A tryptophan near the end of the last helix marked the site on this DUF104 domain-containing protein from Caldivirga, where a nanobody met that helix, nearby strands and a proline-bearing loop. Every structure and binding outcome here was predicted by modelling, not measured.

Target: MLVVSVSYDKLRRVASSHPAYRLIEEGDRVEVLFYPPTEDSASSTSDFERDYSETVVRIIGVRRGDVVEFTEAFVERGNERRRLSLDELELWVNEIEWLA

Starting nanobody: QVQLQESGGGLVQAGGSLRLSCTTSGFTLRTYSMSWFRQAPGEEREFVGAIRWSDGRTYYADSVKGRFTISRDNAKNTFYLQMNSLKTEDTAVYYCAALGSDRDSPDPLSLGFYWGQGTQVTVSS

The predicted pose of the binder on its target:
């Protein structure tokens, strides 16, 4: 079975240096959130605009020592979501790896 | 019928060069990043490199660093992979994948990865 993982230290660096990324931890459970920038930079400064159009990618995993092993991911907007395929999850991990 | 389309593959001798292109067809894609992957027969898919839309930064796998260059033409919504100093080890099917959203889709969850069909690159000794 192919394991999709990233260094915990790299995750921390990405979340601290890239404002579109947020890291949520609860025990060993880890969630990485990506908030895609809005199409128009002027509208990206409006809190009301964010509430109506906010899409988030949520990437879920478990921390095992120095690595986080990701198991699933979703694209979410409001009450709707789409589960990402394993191939898509691998692509997201590659994005995170190269951001660090 | 929305898809990415690779082109520019072919047969080339070692030491030669090729330029691959990746374009969208049938829609306008808001692209956050573009990646190139390759897969040789019997091997796992390998990351080649990527370019990020917001700042134009590029990232490359060690095996291609210094030989391959990724660029974009935003007016044509086209991404390129310039491959120089090709080696027989570079023989593979090359795929482009874009992280983006379909500007023409009513689907609020269109954010995701869009793939091409692949183009064959064969480097002969």

Numbering is sequential along each chain, and swaps always refer to the binder.

Edited by T28K, the binder was predicted to bind about as strongly as before. Neither threonine nor lysine at this CDR1 position held a lasting target contact, and the starting sequence remained the working design.

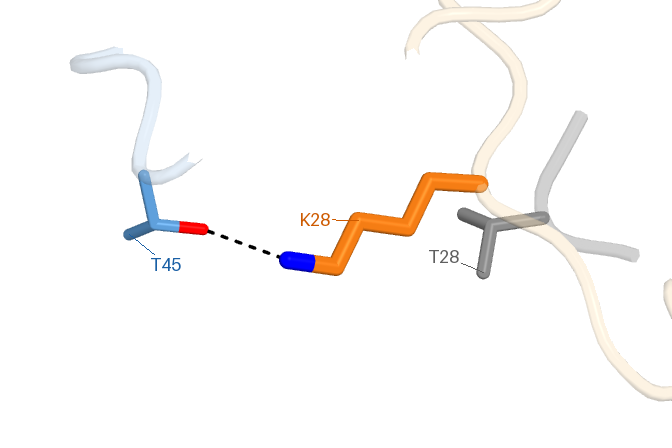
T28K near target T45, with the old side chain gray, the new one orange and the target blue. Throughout, dashed lines are the polar contacts of just the one model drawn; a bond that most other predictions lack is treated as absent in the text.

Once R30M+S33V+L111W was introduced, modelled binding stayed about level. In CDR1, M30 and V33 kept their neighbours but lost hydrogen bonds to the target's P37–T38 backbone and E95. In CDR3, the larger W111 gave up target V75 and reached F34, P37 and W92. Added packing may have offset the lost bonds, but the swaps were not kept.

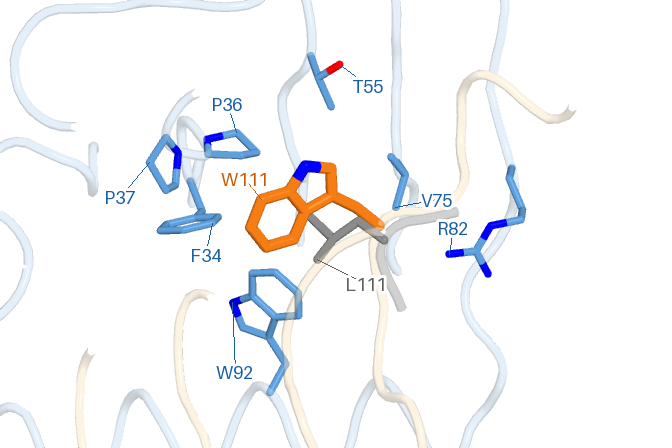
L111W among target F34, P36, P37, V75 and W92.

The R103Y variant showed essentially unchanged predicted binding and was set aside. This CDR3 position traded a salt bridge to target E39 for glancing contact with S44 and Y52, while binder R30 picked up target D40. The bridge therefore seemed dispensable.

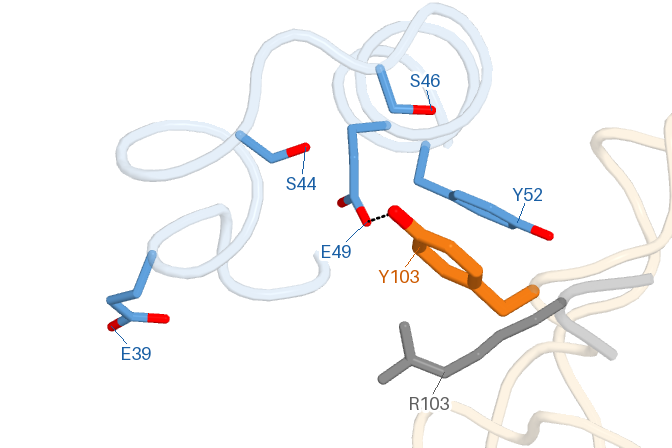
R103Y with target E39, S44 and Y52.

With R30H+F113N, computed binding came out weaker than for the working design. F113 in CDR3 had rested against target E88, L91 and W92, and the variant could not be placed reliably. A small amide probably covered that largely nonpolar patch poorly, although R30H may have contributed.

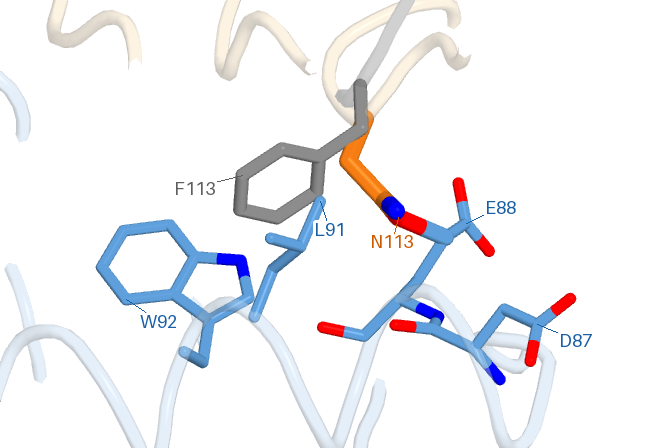
F113N beside target E88, L91 and W92.

Within the binder, Y59M+L111Y+F113I decreased predicted affinity. Y59 in CDR2 had met target W98, L111 had met P36 and V75, and F113 had covered the helix. Three packing residues changed shape together, and no dependable structure emerged to separate their effects.

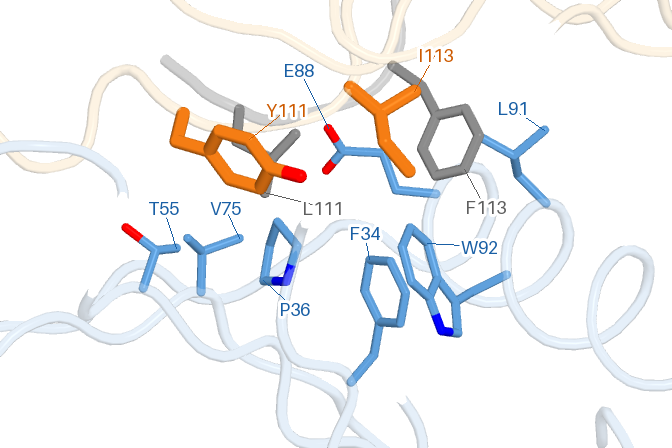
L111Y+F113I with target P36, V75, L91 and W92.

The S33R+F113K variant's predicted affinity sank below the working design's. It replaced the serine bonded to target E95 and the ring against L91 and W92. The new arrangement was uncertain, but nearby target glutamates apparently did not make two long, positive side chains worthwhile.

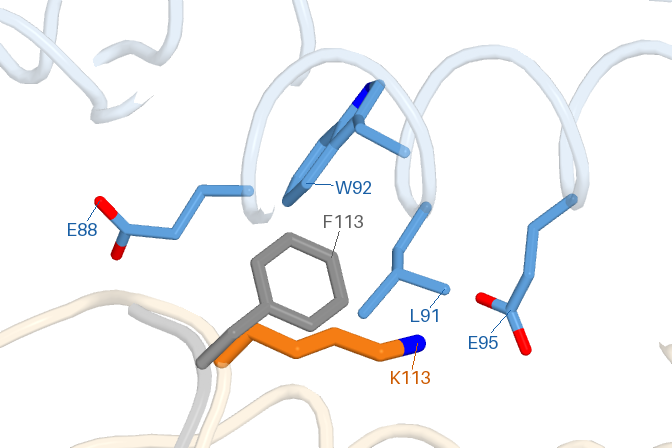
F113K near target E88, L91, W92 and E95.

Edited by Y32F+L109H+G112N, the binder was expected to bind less strongly. Y32 in CDR1 had lain against target P36 and P37. In CDR3, L109 had nestled among target V75–R77 and E80–R82, while G112 grazed R82 and E88. Polarity or crowding there could have hurt, though the model settled on no clear geometry.

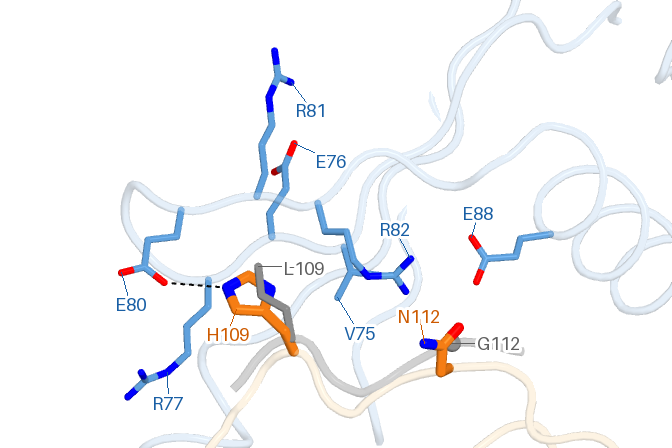
L109H+G112N with target V75, R77, R82 and E88.

Once R30H+L109Y was introduced, the modelled binder held more loosely, in an uncertain orientation. Tyrosine may have been too bulky where leucine fitted the strands and made a backbone hydrogen bond to target R82. Replacing R30, which had bonded to the target loop, again confounded the reading.

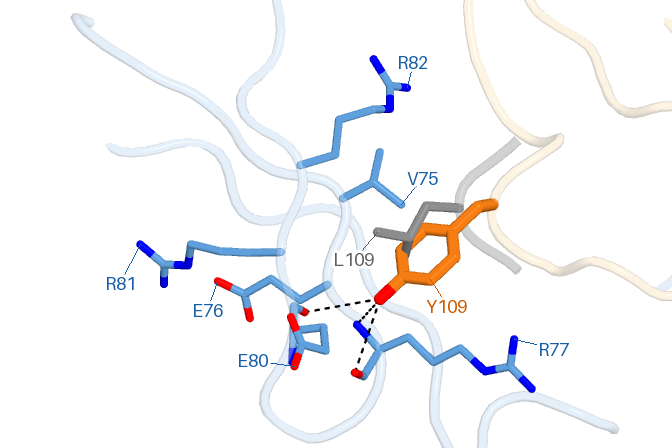
L109Y among target V75–R77 and E80–R82.

The R30L+S101T variant showed better predicted binding and became the working design. L30 kept contact with target E39 but lacked arginine's hydrogen bonds to the P37–T38 backbone. Position 101 in CDR3 had no stable partner before or after, so the contacts did not explain the gain.

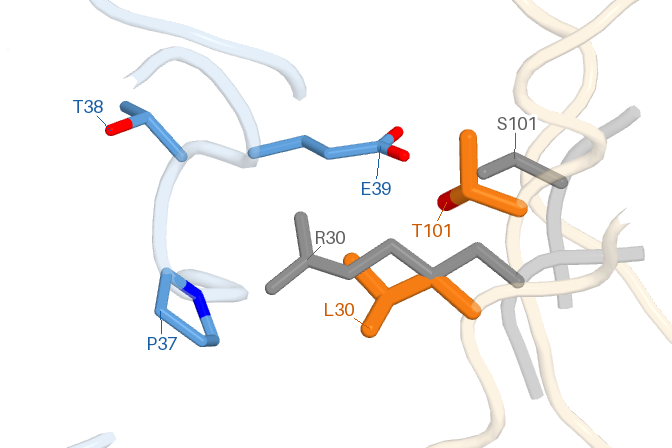
R30L+S101T with target P37, T38 and E39.

With Y32R+L99Q, computed binding came out far weaker than for the new working design. Y32 had covered target F34, P36 and P37, and the binder's L99, in CDR3, had touched target W92. No trustworthy placement resulted, but charged and polar groups plausibly suited these nonpolar rings badly.

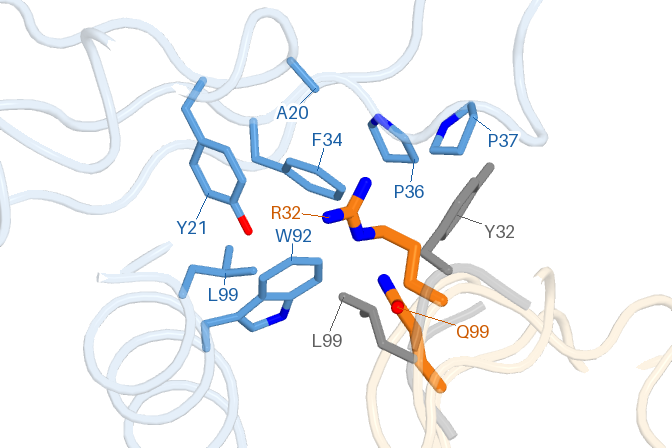
Y32R+L99Q with target F34, P36, P37 and W92.

The S33H+F113I change sharply decreased predicted affinity and left the binding geometry unresolved. Histidine may not have fitted where serine bonded to target E95, and isoleucine lacked phenylalanine's broad face for target L91 and W92. Neither swap was tested alone.

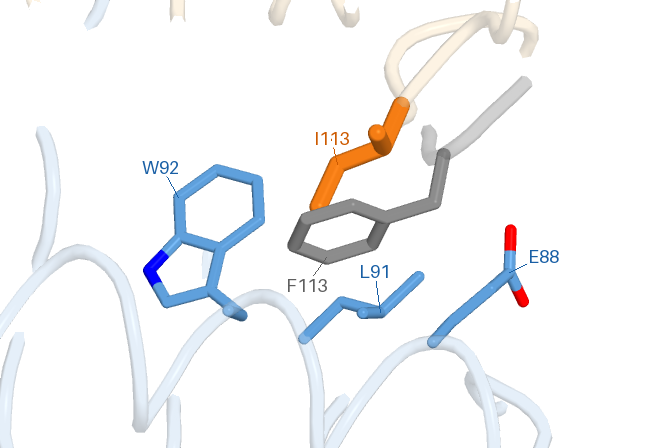
F113I beside target E88, L91 and W92.

The L30F+L99I+G112H variant's expected affinity fell below the working design's. F30 and I99 still met target E39 and W92, H112 added a hydrogen bond to target R82, and framework R45 gained a salt bridge to target D87. These added contacts left the decline unexplained.

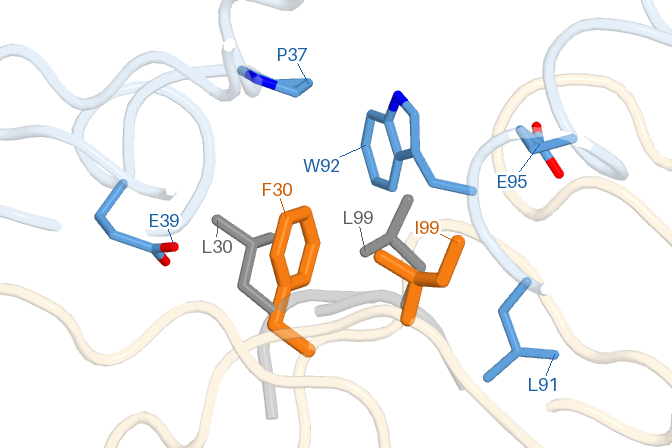
L30F+L99I with target P37, E39 and W92.

Edited by R57M+S110G, the binder was predicted to bind much less strongly, and its placement became unreliable. R57 in CDR2 had no consistent partner, and S110 only brushed target R82. Contacts offered little explanation, though glycine might have loosened the CDR3 backbone between L109 and L111.

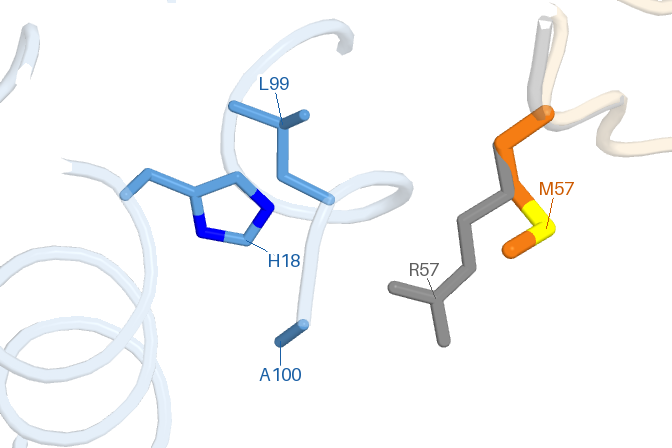
R57M, laid onto the earlier design's pose, near target H18, L99 and A100.

Once L30R+T31V+R103E was introduced, the modelled binder held more tightly, and all three swaps were carried forward. The restored R30 formed a salt bridge to target E39 as position 103 lost its own, and binder F113 gained contact with target E95. Neither V31 nor E103 engaged the target steadily. Handing E39 to CDR1 may have helped, but no single swap could be credited.

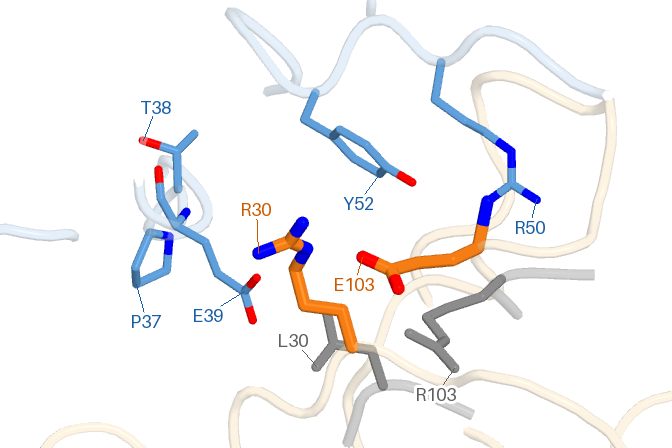
L30R+R103E with target E39, R50 and Y52.

The S35L variant showed poorer predicted binding. Serine at this CDR1 position had skimmed target E95, and leucine only skimmed E95 and W98. Meanwhile, binder R30 lost packing against target E39, and F113 against E95, suggesting that the extra bulk disturbed the fit.

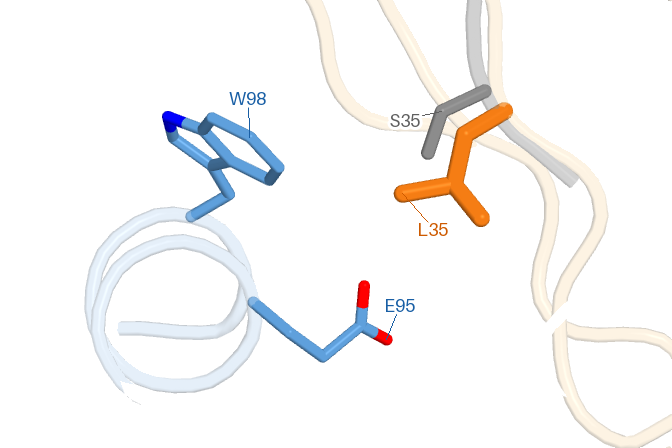
S35L beside target E95 and W98.

With R52E, computed binding came out stronger, giving a new working design. In CDR2, arginine had hydrogen-bonded to target H18 and leaned on target L99. Glutamate kept the bond and packed against H18 instead, while binder F37 reached target N94 and binder L99 reached target F34. A shorter, acidic partner probably suited the histidine and let the interface settle closer.

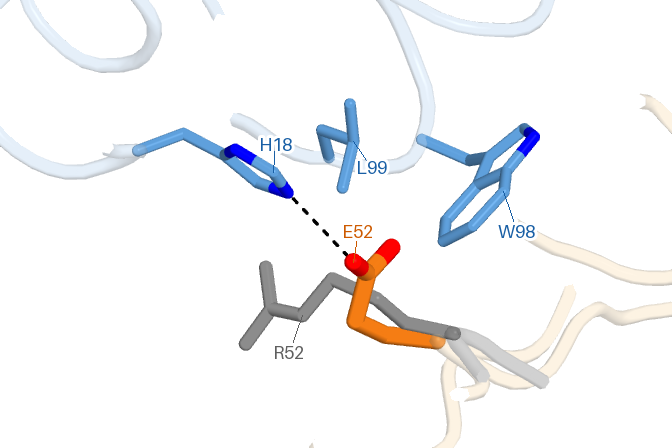
R52E with target H18, W98 and L99.

Within the binder, L99Q alone greatly decreased predicted affinity. Glutamine still touched target F34 and W92, but binder E52 lost its hydrogen bond to target H18. Burying an amide against two aromatic rings likely cost hydration without repaying it, consistent with the earlier variant containing this swap.

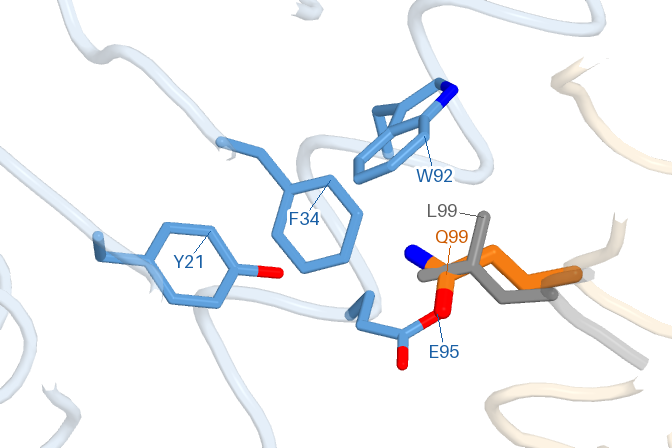
L99Q among target Y21, F34, W92 and E95.

The E52R+D107S variant's predicted affinity sank far below the working design's. R52 still bonded to target H18 but no longer packed against it, and S107 in CDR3 grazed target R50 where aspartate had no regular partner. Binder Y32, F37 and L111 lost contact with target F34, L91 and P36, respectively. Undoing R52E probably explained part of the drop, though D107S may have added to it.

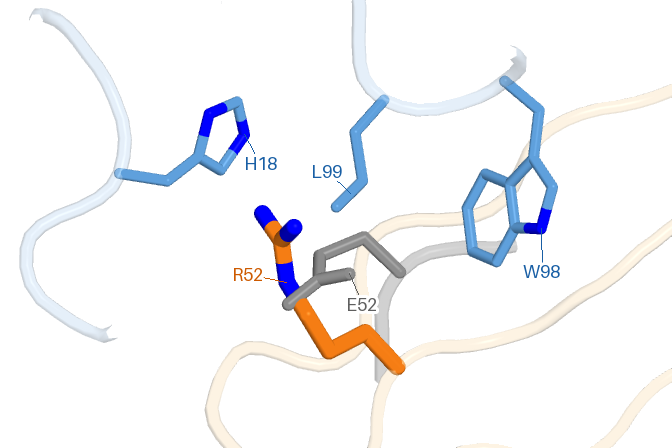
E52R with target H18, W98 and L99.

The best design overall was therefore the one reached with R52E, differing from the start by T31V+R52E+S101T+R103E. It was predicted to bind far better than the starting nanobody, with a confidently modelled interface.

Final nanobody: QVQLQESGGGLVQAGGSLRLSCTTSGFTLRVYSMSWFRQAPGEEREFVGAIEWSDGRTYYADSVKGRFTISRDNAKNTFYLQMNSLKTEDTAVYYCAALGTDEDSPDPLSLGFYWGQGTQVTVSS

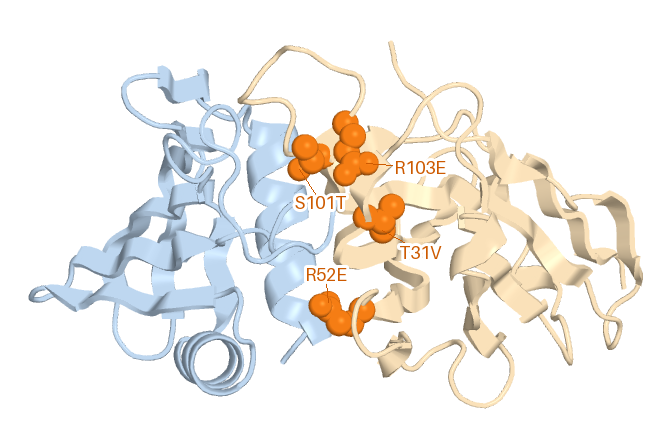
The final complex, with the target pale blue, the binder pale orange and side chains that differ from the start as orange spheres.

The predictions favored a nonpolar CDR3 core: L99 against target F34 and W92, F113 against target L91, W92 and E95, and L109 and L111 along the strands, both with backbone hydrogen bonds to target R82. Binder aromatics completed the surface, with Y32 on target F34, P36 and P37, F47 and Y59 on target W98, and F37 and W115 on target L91.

Around that core, the clearest preference was glutamate at binder position 52, facing target H18. Small serines at 33 and 35 sat well near target E95, whereas position 30 accepted several side chains and 103 did not need arginine. The predictions argued directly against glutamine at binder 99 and leucine at 35. On the weaker evidence of combined swaps, they also discouraged replacing F113 or L109, enlarging G112, or putting glycine at 110.